A nanobody against an Actinomycetota tautomerase family protein

The binder covers a patch of this tautomerase family protein made of the end of one helix, the loop that follows it, the start of another helix and part of the C-terminal tail. The surface mixes small hydrophobic side chains, exposed backbone and acidic groups. All structures and outcomes here are computed, and no design is judged by experiment.

Target sequence: MPVIDITLLRGRTPEQIRAIADAVHDALVQEFGVPVEDRFQVIHQCDRHELIYDRTFMGGPRTDGFVMLRVVAGQERPVAVKQAFFKAAVANLGSRAGVEAEDVFVMLDTVSLTDLSVAGGRPFDPPHLRHGGG

Starting nanobody (VHH): QVQLVESGGGLVQAGGSLRLSCAASGILVSNYVMAWYRQDPGKQRALVARIWRSGILEYDDSVKGRFTISRDNAKNTVHLQMNSLKPEDTAVYYCNANLFSPRNDYWGQGTQVTVSS

Modelled complex:
């Protein structure tokens, strides 16, 4: 059950925003092995003074089409799986939403399952929920 | 209803081979992260091998080079080829289908593998 913050400049239509959100979610489903229905996304549409980014830091040039993704996941994935996600996100954003590859910034943040309460103040990590059925 | 049915376990001499099979129904193995776990008496199940949806493979260090996980999407099965078996490989082996979610975590009943010296 990852949570994704999608941060970008204001100016896109709701349809364009939906295409971006779907492209990112589909990459997550494919590469991180999460259910399609486990979807939590926040779209931050920023005015120019609210989103400040270097146009050429280790890539670019970045444009006004810049998209920053912060993905918070409850379990660490292997490095190869993380790298496959980076590629899938860029590919999907390009083909489905017209986002340039050099405009895609991705940061992964892994939290413990014990850091999560998704409803009612209840712990997320129940004792019987293990890959061993136990 | 989801079912995972393991087969192919048994008794084998050290140095021998076994091929475990997991037949799935109610899900498509191509849609899940598929894995084999082992369980020793009194211990929690431990990951042996995993195949991610994209085909990326993950192995416990103790089995690298000896075990191979594979997936047959057409037959809706997952396999564990176990070569160069050692007595310490003796355990119950379980097939798992998971999407790292409480709602999408399925297990077979397990198959015994016993390796005699």

Numbering runs sequentially along each chain and follows no antibody scheme. At the start, the binder's CDR2 spans the target's two helices, around Val29 and Val81, while CDR3 lies along the target's loop from Gly33 to Asp38. Every edit is in the binder, and each trial is compared with the template, the best design up to that point.

Trial 1. In p.Val33Ser/p.Trp52Ile/p.Arg53Ile, Val33 of CDR1 only grazes the target's Gly33. In CDR2, Trp52 rests on the target's Arg77, Pro78 and Val81, and Arg53 lies against Val29 and hydrogen-bonds to its backbone. The variant is a much poorer predicted binder and has no reliable pose. Isoleucine offers neither a broad ring nor a side-chain hydrogen-bond donor, which may matter, but the edits cannot be separated.

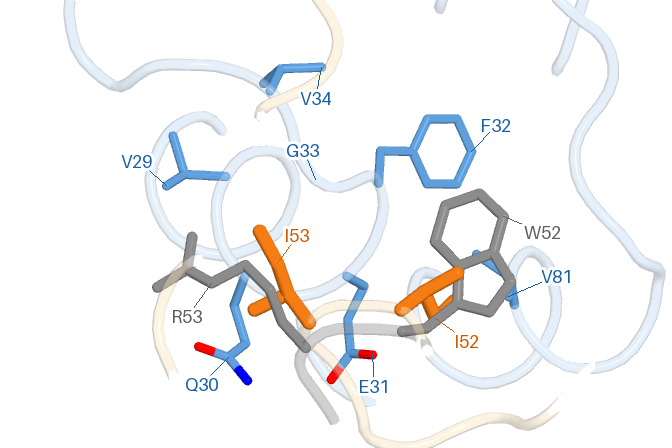
Edits p.Trp52Ile/p.Arg53Ile laid onto the template's pose near target Val29, Phe32 and Val81, with old side chains gray, new ones orange and target residues blue. Each close-up shows one of several predicted models, with close polar atoms joined by dashes; the description keeps to bonds found in a majority of the models.

Trial 2. The edit p.Asn104Tyr replaces a CDR3 residue that just brushes the target's Pro35. Predicted affinity is higher, and the variant becomes the template. Tyr104 lies against the target's Pro35 and Glu37 and hydrogen-bonds to Glu37, which also gains a salt bridge from the binder's Arg103. Tyrosine probably suits this spot because its ring can cover a proline while its hydroxyl can reach a carboxylate.

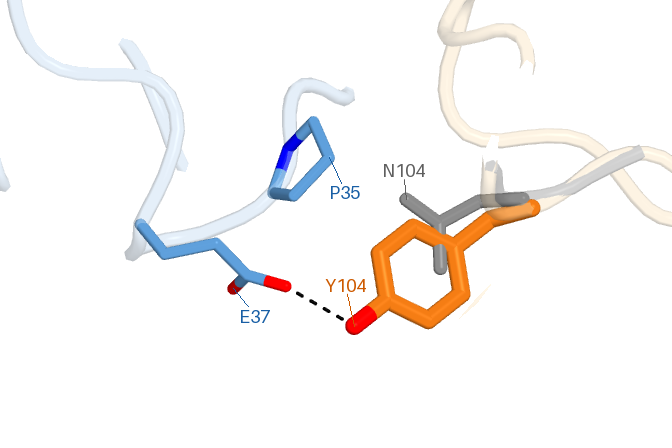
Edit p.Asn104Tyr beside target Pro35 and Glu37.

Trial 3. The edits are p.Trp52Ser/p.Arg53Thr/p.Ser101Val. Trp52 contacts the target's Phe32, Arg77, Pro78 and Val81, and Arg53 bonds to the Val29 backbone. Ser101, in CDR3, sits on the target's Pro35 and hydrogen-bonds to Asp38. The combination is predicted to destabilize the complex severely, and the binder cannot be placed with confidence. Losing the large ring is a plausible cause, though both other positions also give up polar contacts.

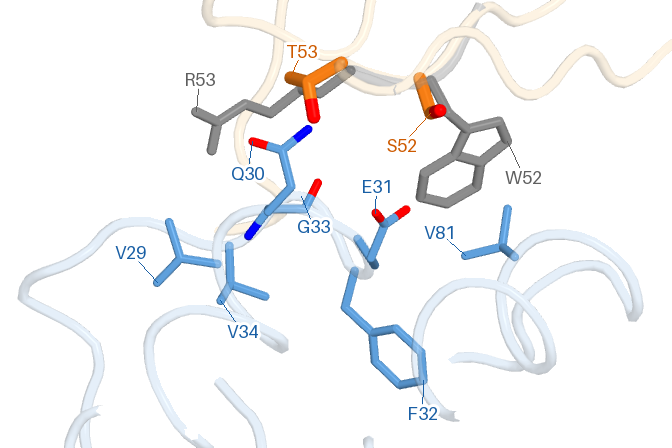
Edits p.Trp52Ser/p.Arg53Thr laid onto the template's pose near target Val29, Phe32 and Val81.

Trial 4. In p.Leu28Thr/p.Arg53Ile/p.Tyr104Asn, Leu28 of CDR1 has no lasting target contact, Arg53 bonds to the target's Val29 backbone, and Tyr104 engages Pro35 and Glu37. The modelled interface deteriorates. Thr28 likewise makes no lasting contact, Ile53 only skims Val29, Gln30 and Gly33, and Asn104 keeps Pro35 but loses Glu37. The binder's Arg103 also loses its salt bridge to Glu37, and its Trp107 leaves the target's His131. Undoing the tyrosine gain from trial 2 may account for much of the decline.

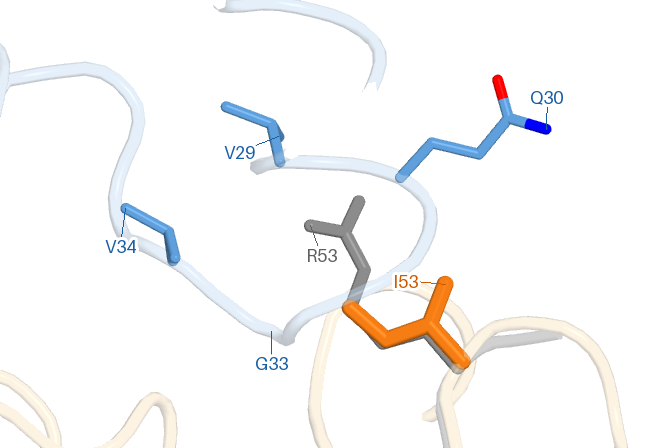
Edit p.Arg53Ile beside target Val29, Gln30, Gly33 and Val34.

Trial 5. The edit p.Arg50Asn changes a CDR2 residue with no consistent target contact. It is predicted to weaken binding greatly. Asn50 makes no such contact either, so the contacts do not explain the result. The arginine may support the binder's own loops or contribute through its charge.

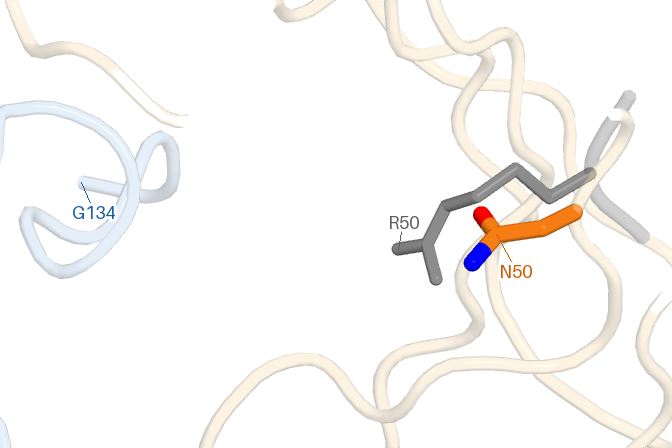
Edit p.Arg50Asn with target Gly134.

Trial 6. The edit p.Leu99Phe alters the CDR3 side chain that nestles against the target's Gly33, Val34 and Pro35. Predicted affinity is far lower, and no dependable pose emerges. Since both residues are hydrophobic, the likely issue is shape: leucine appears to fit this stretch of loop closely, where a larger, rigid ring may not.

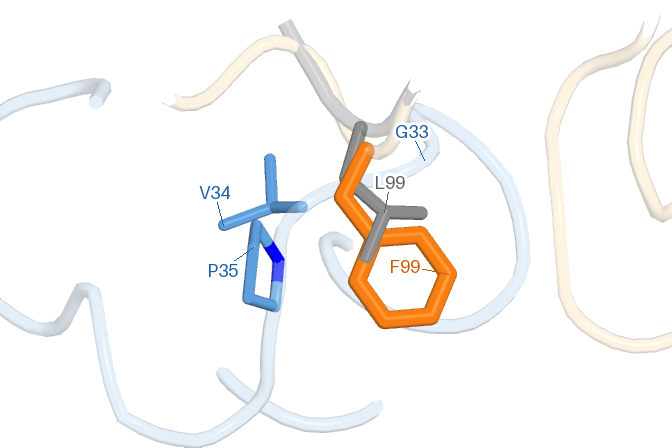
Edit p.Leu99Phe beside target Gly33, Val34 and Pro35.

Trial 7. In p.Val33Asn/p.Ser54Gly, Val33 lightly touches the target's Gly33, and Ser54 of CDR2 hydrogen-bonds to the target's Glu31. The pair is predicted to stabilize the complex, and both edits enter the template. Asn33 sits against Gly33 and hydrogen-bonds to its backbone, while Gly54 only brushes Gln30 and Glu31. The binder's Phe100 and Ser101 gain backbone hydrogen bonds to the target's His128, and Phe100 meets Leu129, although Arg53 loses its bond to Val29. An amide suits exposed backbone, and glycine may let CDR2 settle differently, but neither edit can be credited alone.

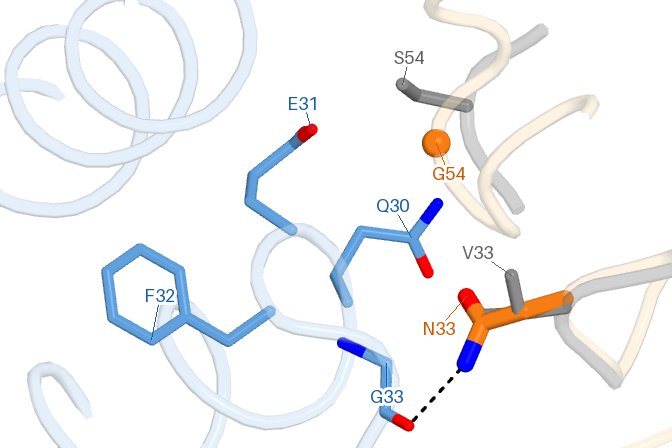
Edits p.Val33Asn/p.Ser54Gly beside target Gln30, Glu31, Phe32 and Gly33.

Trial 8. The edits p.Asn33His/p.Ser101Pro replace the asparagine bonded to the target's Gly33 and the serine that rests on Pro35 and makes a backbone bond to His128. The modelled interface deteriorates sharply, leaving the pose uncertain. Proline lacks a backbone NH and restricts loop shape, and histidine is bulkier than asparagine, so either could be responsible.

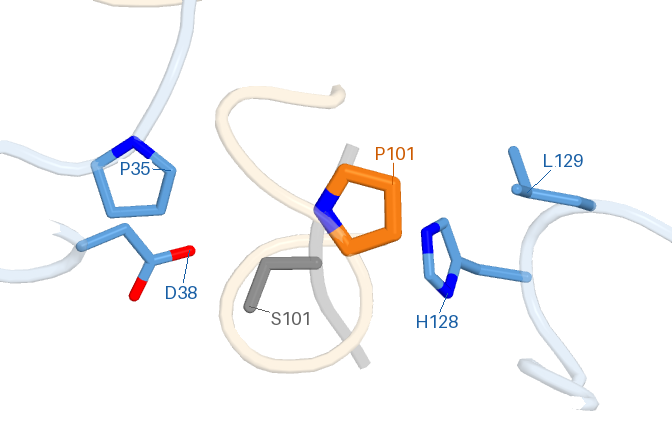
Edit p.Ser101Pro laid onto the template's pose near target Pro35, Asp38 and His128.

Trial 9. In p.Arg53Lys/p.Gly54Ser/p.Ser101Gly, Arg53 now only grazes the target's Val29, Gln30, Gly33 and Val34. Gly54 brushes Gln30 and Glu31, and Ser101 contacts Pro35 and His128. This is a far poorer predicted binder. Lys53 and Ser54 touch the helix end only lightly, and Gly101 keeps the His128 bond but leaves Pro35. The binder's Phe100 loses its bond to His128 and Pro102 loses its packing there, while Arg103 gains a salt bridge to Asp38 and Asp105 a hydrogen bond to His128. These new polar contacts seem unable to make up for a less snugly seated CDR3.

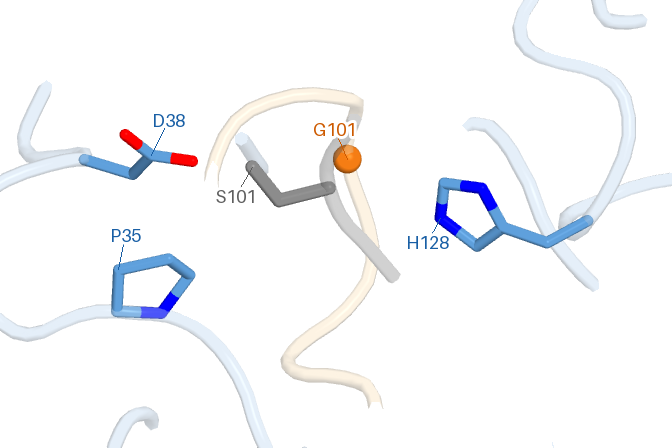
Edit p.Ser101Gly beside target Pro35, Asp38 and His128.

Trial 10. The edits p.Asn33Ser/p.Arg53Lys change the residue bonded to the target's Gly33 backbone and the arginine skimming the helix end. They are predicted to weaken binding substantially. Lys53 lies against Gly33, but Ser33 hardly reaches it. The binder's Phe100 and Ser101 lose their bonds to His128, and Phe100 leaves Leu129. Serine may be too short to stand in for asparagine, though lysine could share the blame.

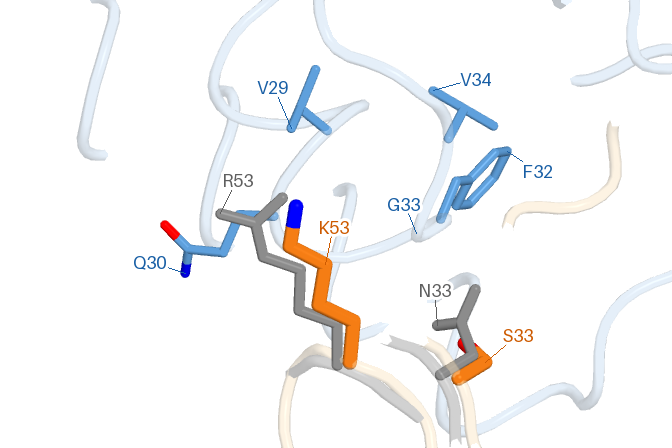
Edits p.Asn33Ser/p.Arg53Lys beside target Val29, Gln30, Gly33 and Val34.

Trial 11. The edits p.Asn98Asp/p.Arg103Tyr/p.Asp105Tyr all fall in CDR3. Asn98 grazes the target's Gly33, Arg103 forms the salt bridge with Glu37, and Asp105 lies against His128. The modelled interface improves, and all of these edits are carried into the template. Asp98 lightly touches Gly33 and His128, Tyr103 has no persistent target contact, and Tyr105 rests on His128. An aromatic ring may cover the histidine better than a carboxylate does, but no edit is isolated. The salt bridge appears dispensable in this setting.

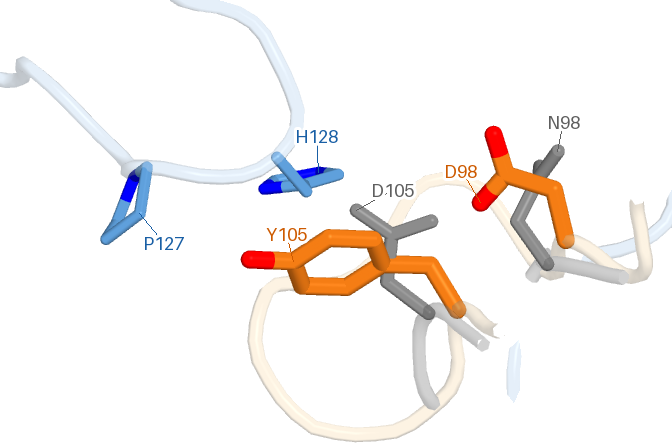
Edits p.Asn98Asp/p.Asp105Tyr beside target Pro127 and His128.

Trial 12. In p.Asn33Arg/p.Gly54Leu/p.Ser101Leu, Asn33 bonds to the target's Gly33 backbone, Gly54 now shares a backbone-to-backbone hydrogen bond with Gln30, and Ser101 contacts Pro35 and His128. Predicted affinity is much lower, with no trustworthy placement of the binder. Each edit adds bulk where the binder approaches the target closely, so crowding is a reasonable guess.

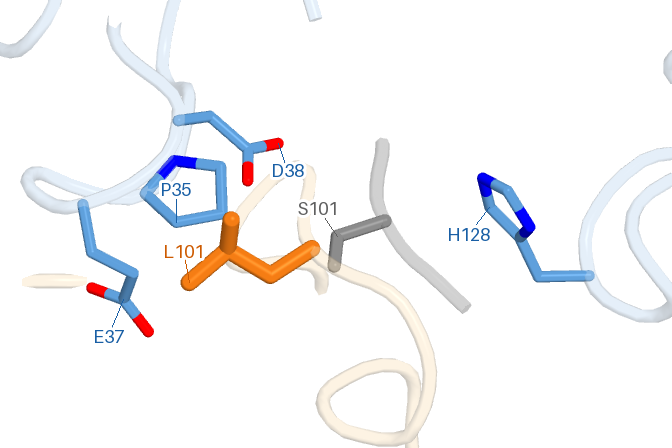
Edit p.Ser101Leu laid onto the template's pose near target Pro35, Glu37, Asp38 and His128.

Trial 13. The edits are p.Trp52Asp/p.Ile56Gln/p.Leu99Ser. Trp52 covers the target's Phe32, Arg77, Pro78 and Val81, Ile56 of CDR2 lies on Ala80, Val81 and Ala84, and Leu99 meets Gly33, Val34 and Pro35. The set is predicted to destabilize the complex heavily. The binder adopts a different pose, in which none of the new residues keeps hold of the target. Polar side chains probably cannot replace the hydrophobic packing that anchors the original orientation.

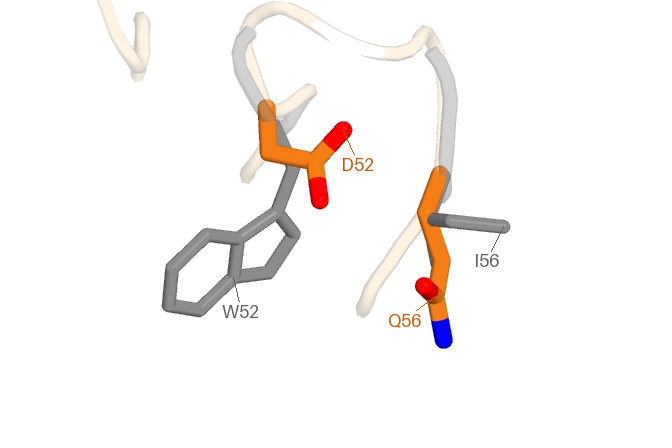
Edits p.Trp52Asp/p.Ile56Gln with the template laid onto the new pose, where no target residue is close enough to be drawn.

Trial 14. In p.Asn33Gly/p.Pro102Lys, Asn33 bonds to the target's Gly33, and Pro102 of CDR3 leans on the target's His128. The result is a much poorer predicted binder whose position is unresolved. Glycine removes the bonding amide and lysine may loosen a turn that proline stiffens, but their shares of the loss are unknown.

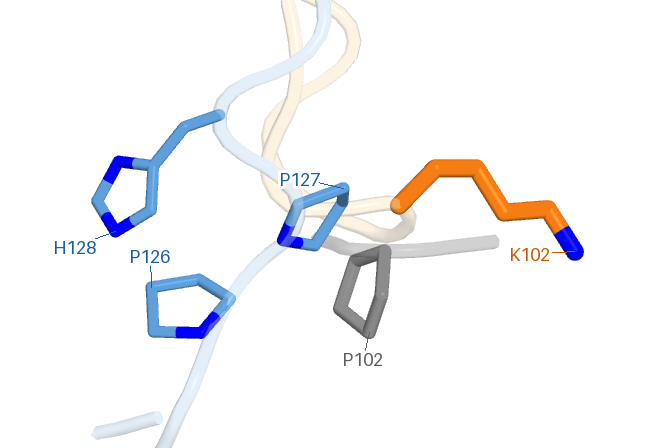
Edit p.Pro102Lys beside target Pro126, Pro127 and His128.

Trial 15. The edits p.Arg53Lys/p.Leu99Gly replace the arginine brushing the helix end and the leucine seated on the target's Gly33, Val34 and Pro35. They are predicted to weaken binding drastically, and no convincing pose remains. Removing the leucine side chain probably leaves a gap, although lysine at position 53 also appears only in designs that fare badly.

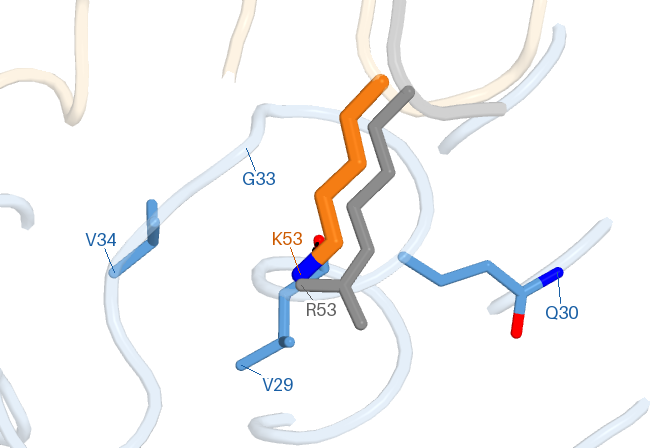
Edit p.Arg53Lys beside target Val29, Gln30, Gly33 and Val34.

The best design overall is the template from trial 11, carrying p.Val33Asn/p.Ser54Gly/p.Asn98Asp/p.Arg103Tyr/p.Asn104Tyr/p.Asp105Tyr. It is a far better predicted binder than the starting nanobody, and its interface is modelled with confidence.

Final sequence: QVQLVESGGGLVQAGGSLRLSCAASGILVSNYNMAWYRQDPGKQRALVARIWRGGILEYDDSVKGRFTISRDNAKNTVHLQMNSLKPEDTAVYYCNADLFSPYYYYWGQGTQVTVSS

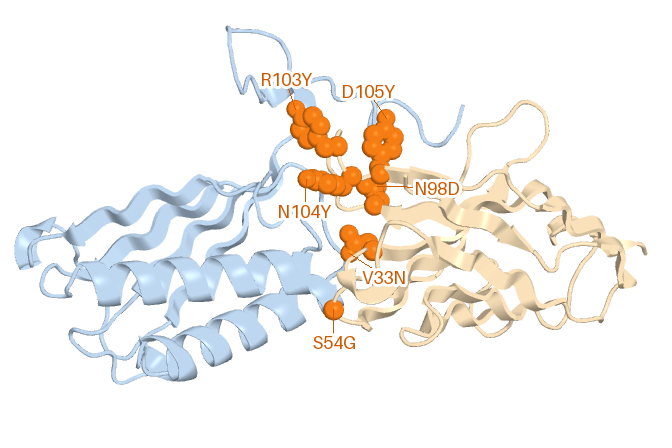
The whole final complex, with the target pale blue, the binder pale orange and side chains that differ from the start as orange spheres.

The predictions favor a binder with well-fitted hydrophobic anchors. These are Trp52 over the target's Phe32, Arg77, Pro78 and Val81, Ile56 on Ala80, Val81 and Ala84, and Leu99 against Gly33, Val34 and Pro35. Around them, the models prefer Asn33 bonding to the target's Gly33 backbone, Gly54 close to Gln30, and Tyr104 spanning Pro35 and Glu37. The target's His128 is met by a small Ser101, a rigid Pro102 and an aromatic Tyr105. Of these preferences, only those at positions 99 and 104 rest on single edits.

The predictions argue against shrinking the anchors or making them polar, putting phenylalanine at 99, and adding bulk at 33, 54 or 101. They also favor keeping Arg50, whose replacement alone is costly, and, less certainly, Arg53. Close packing and hydrogen bonds to the target's backbone appear to count for more here than salt bridges to its acidic loop.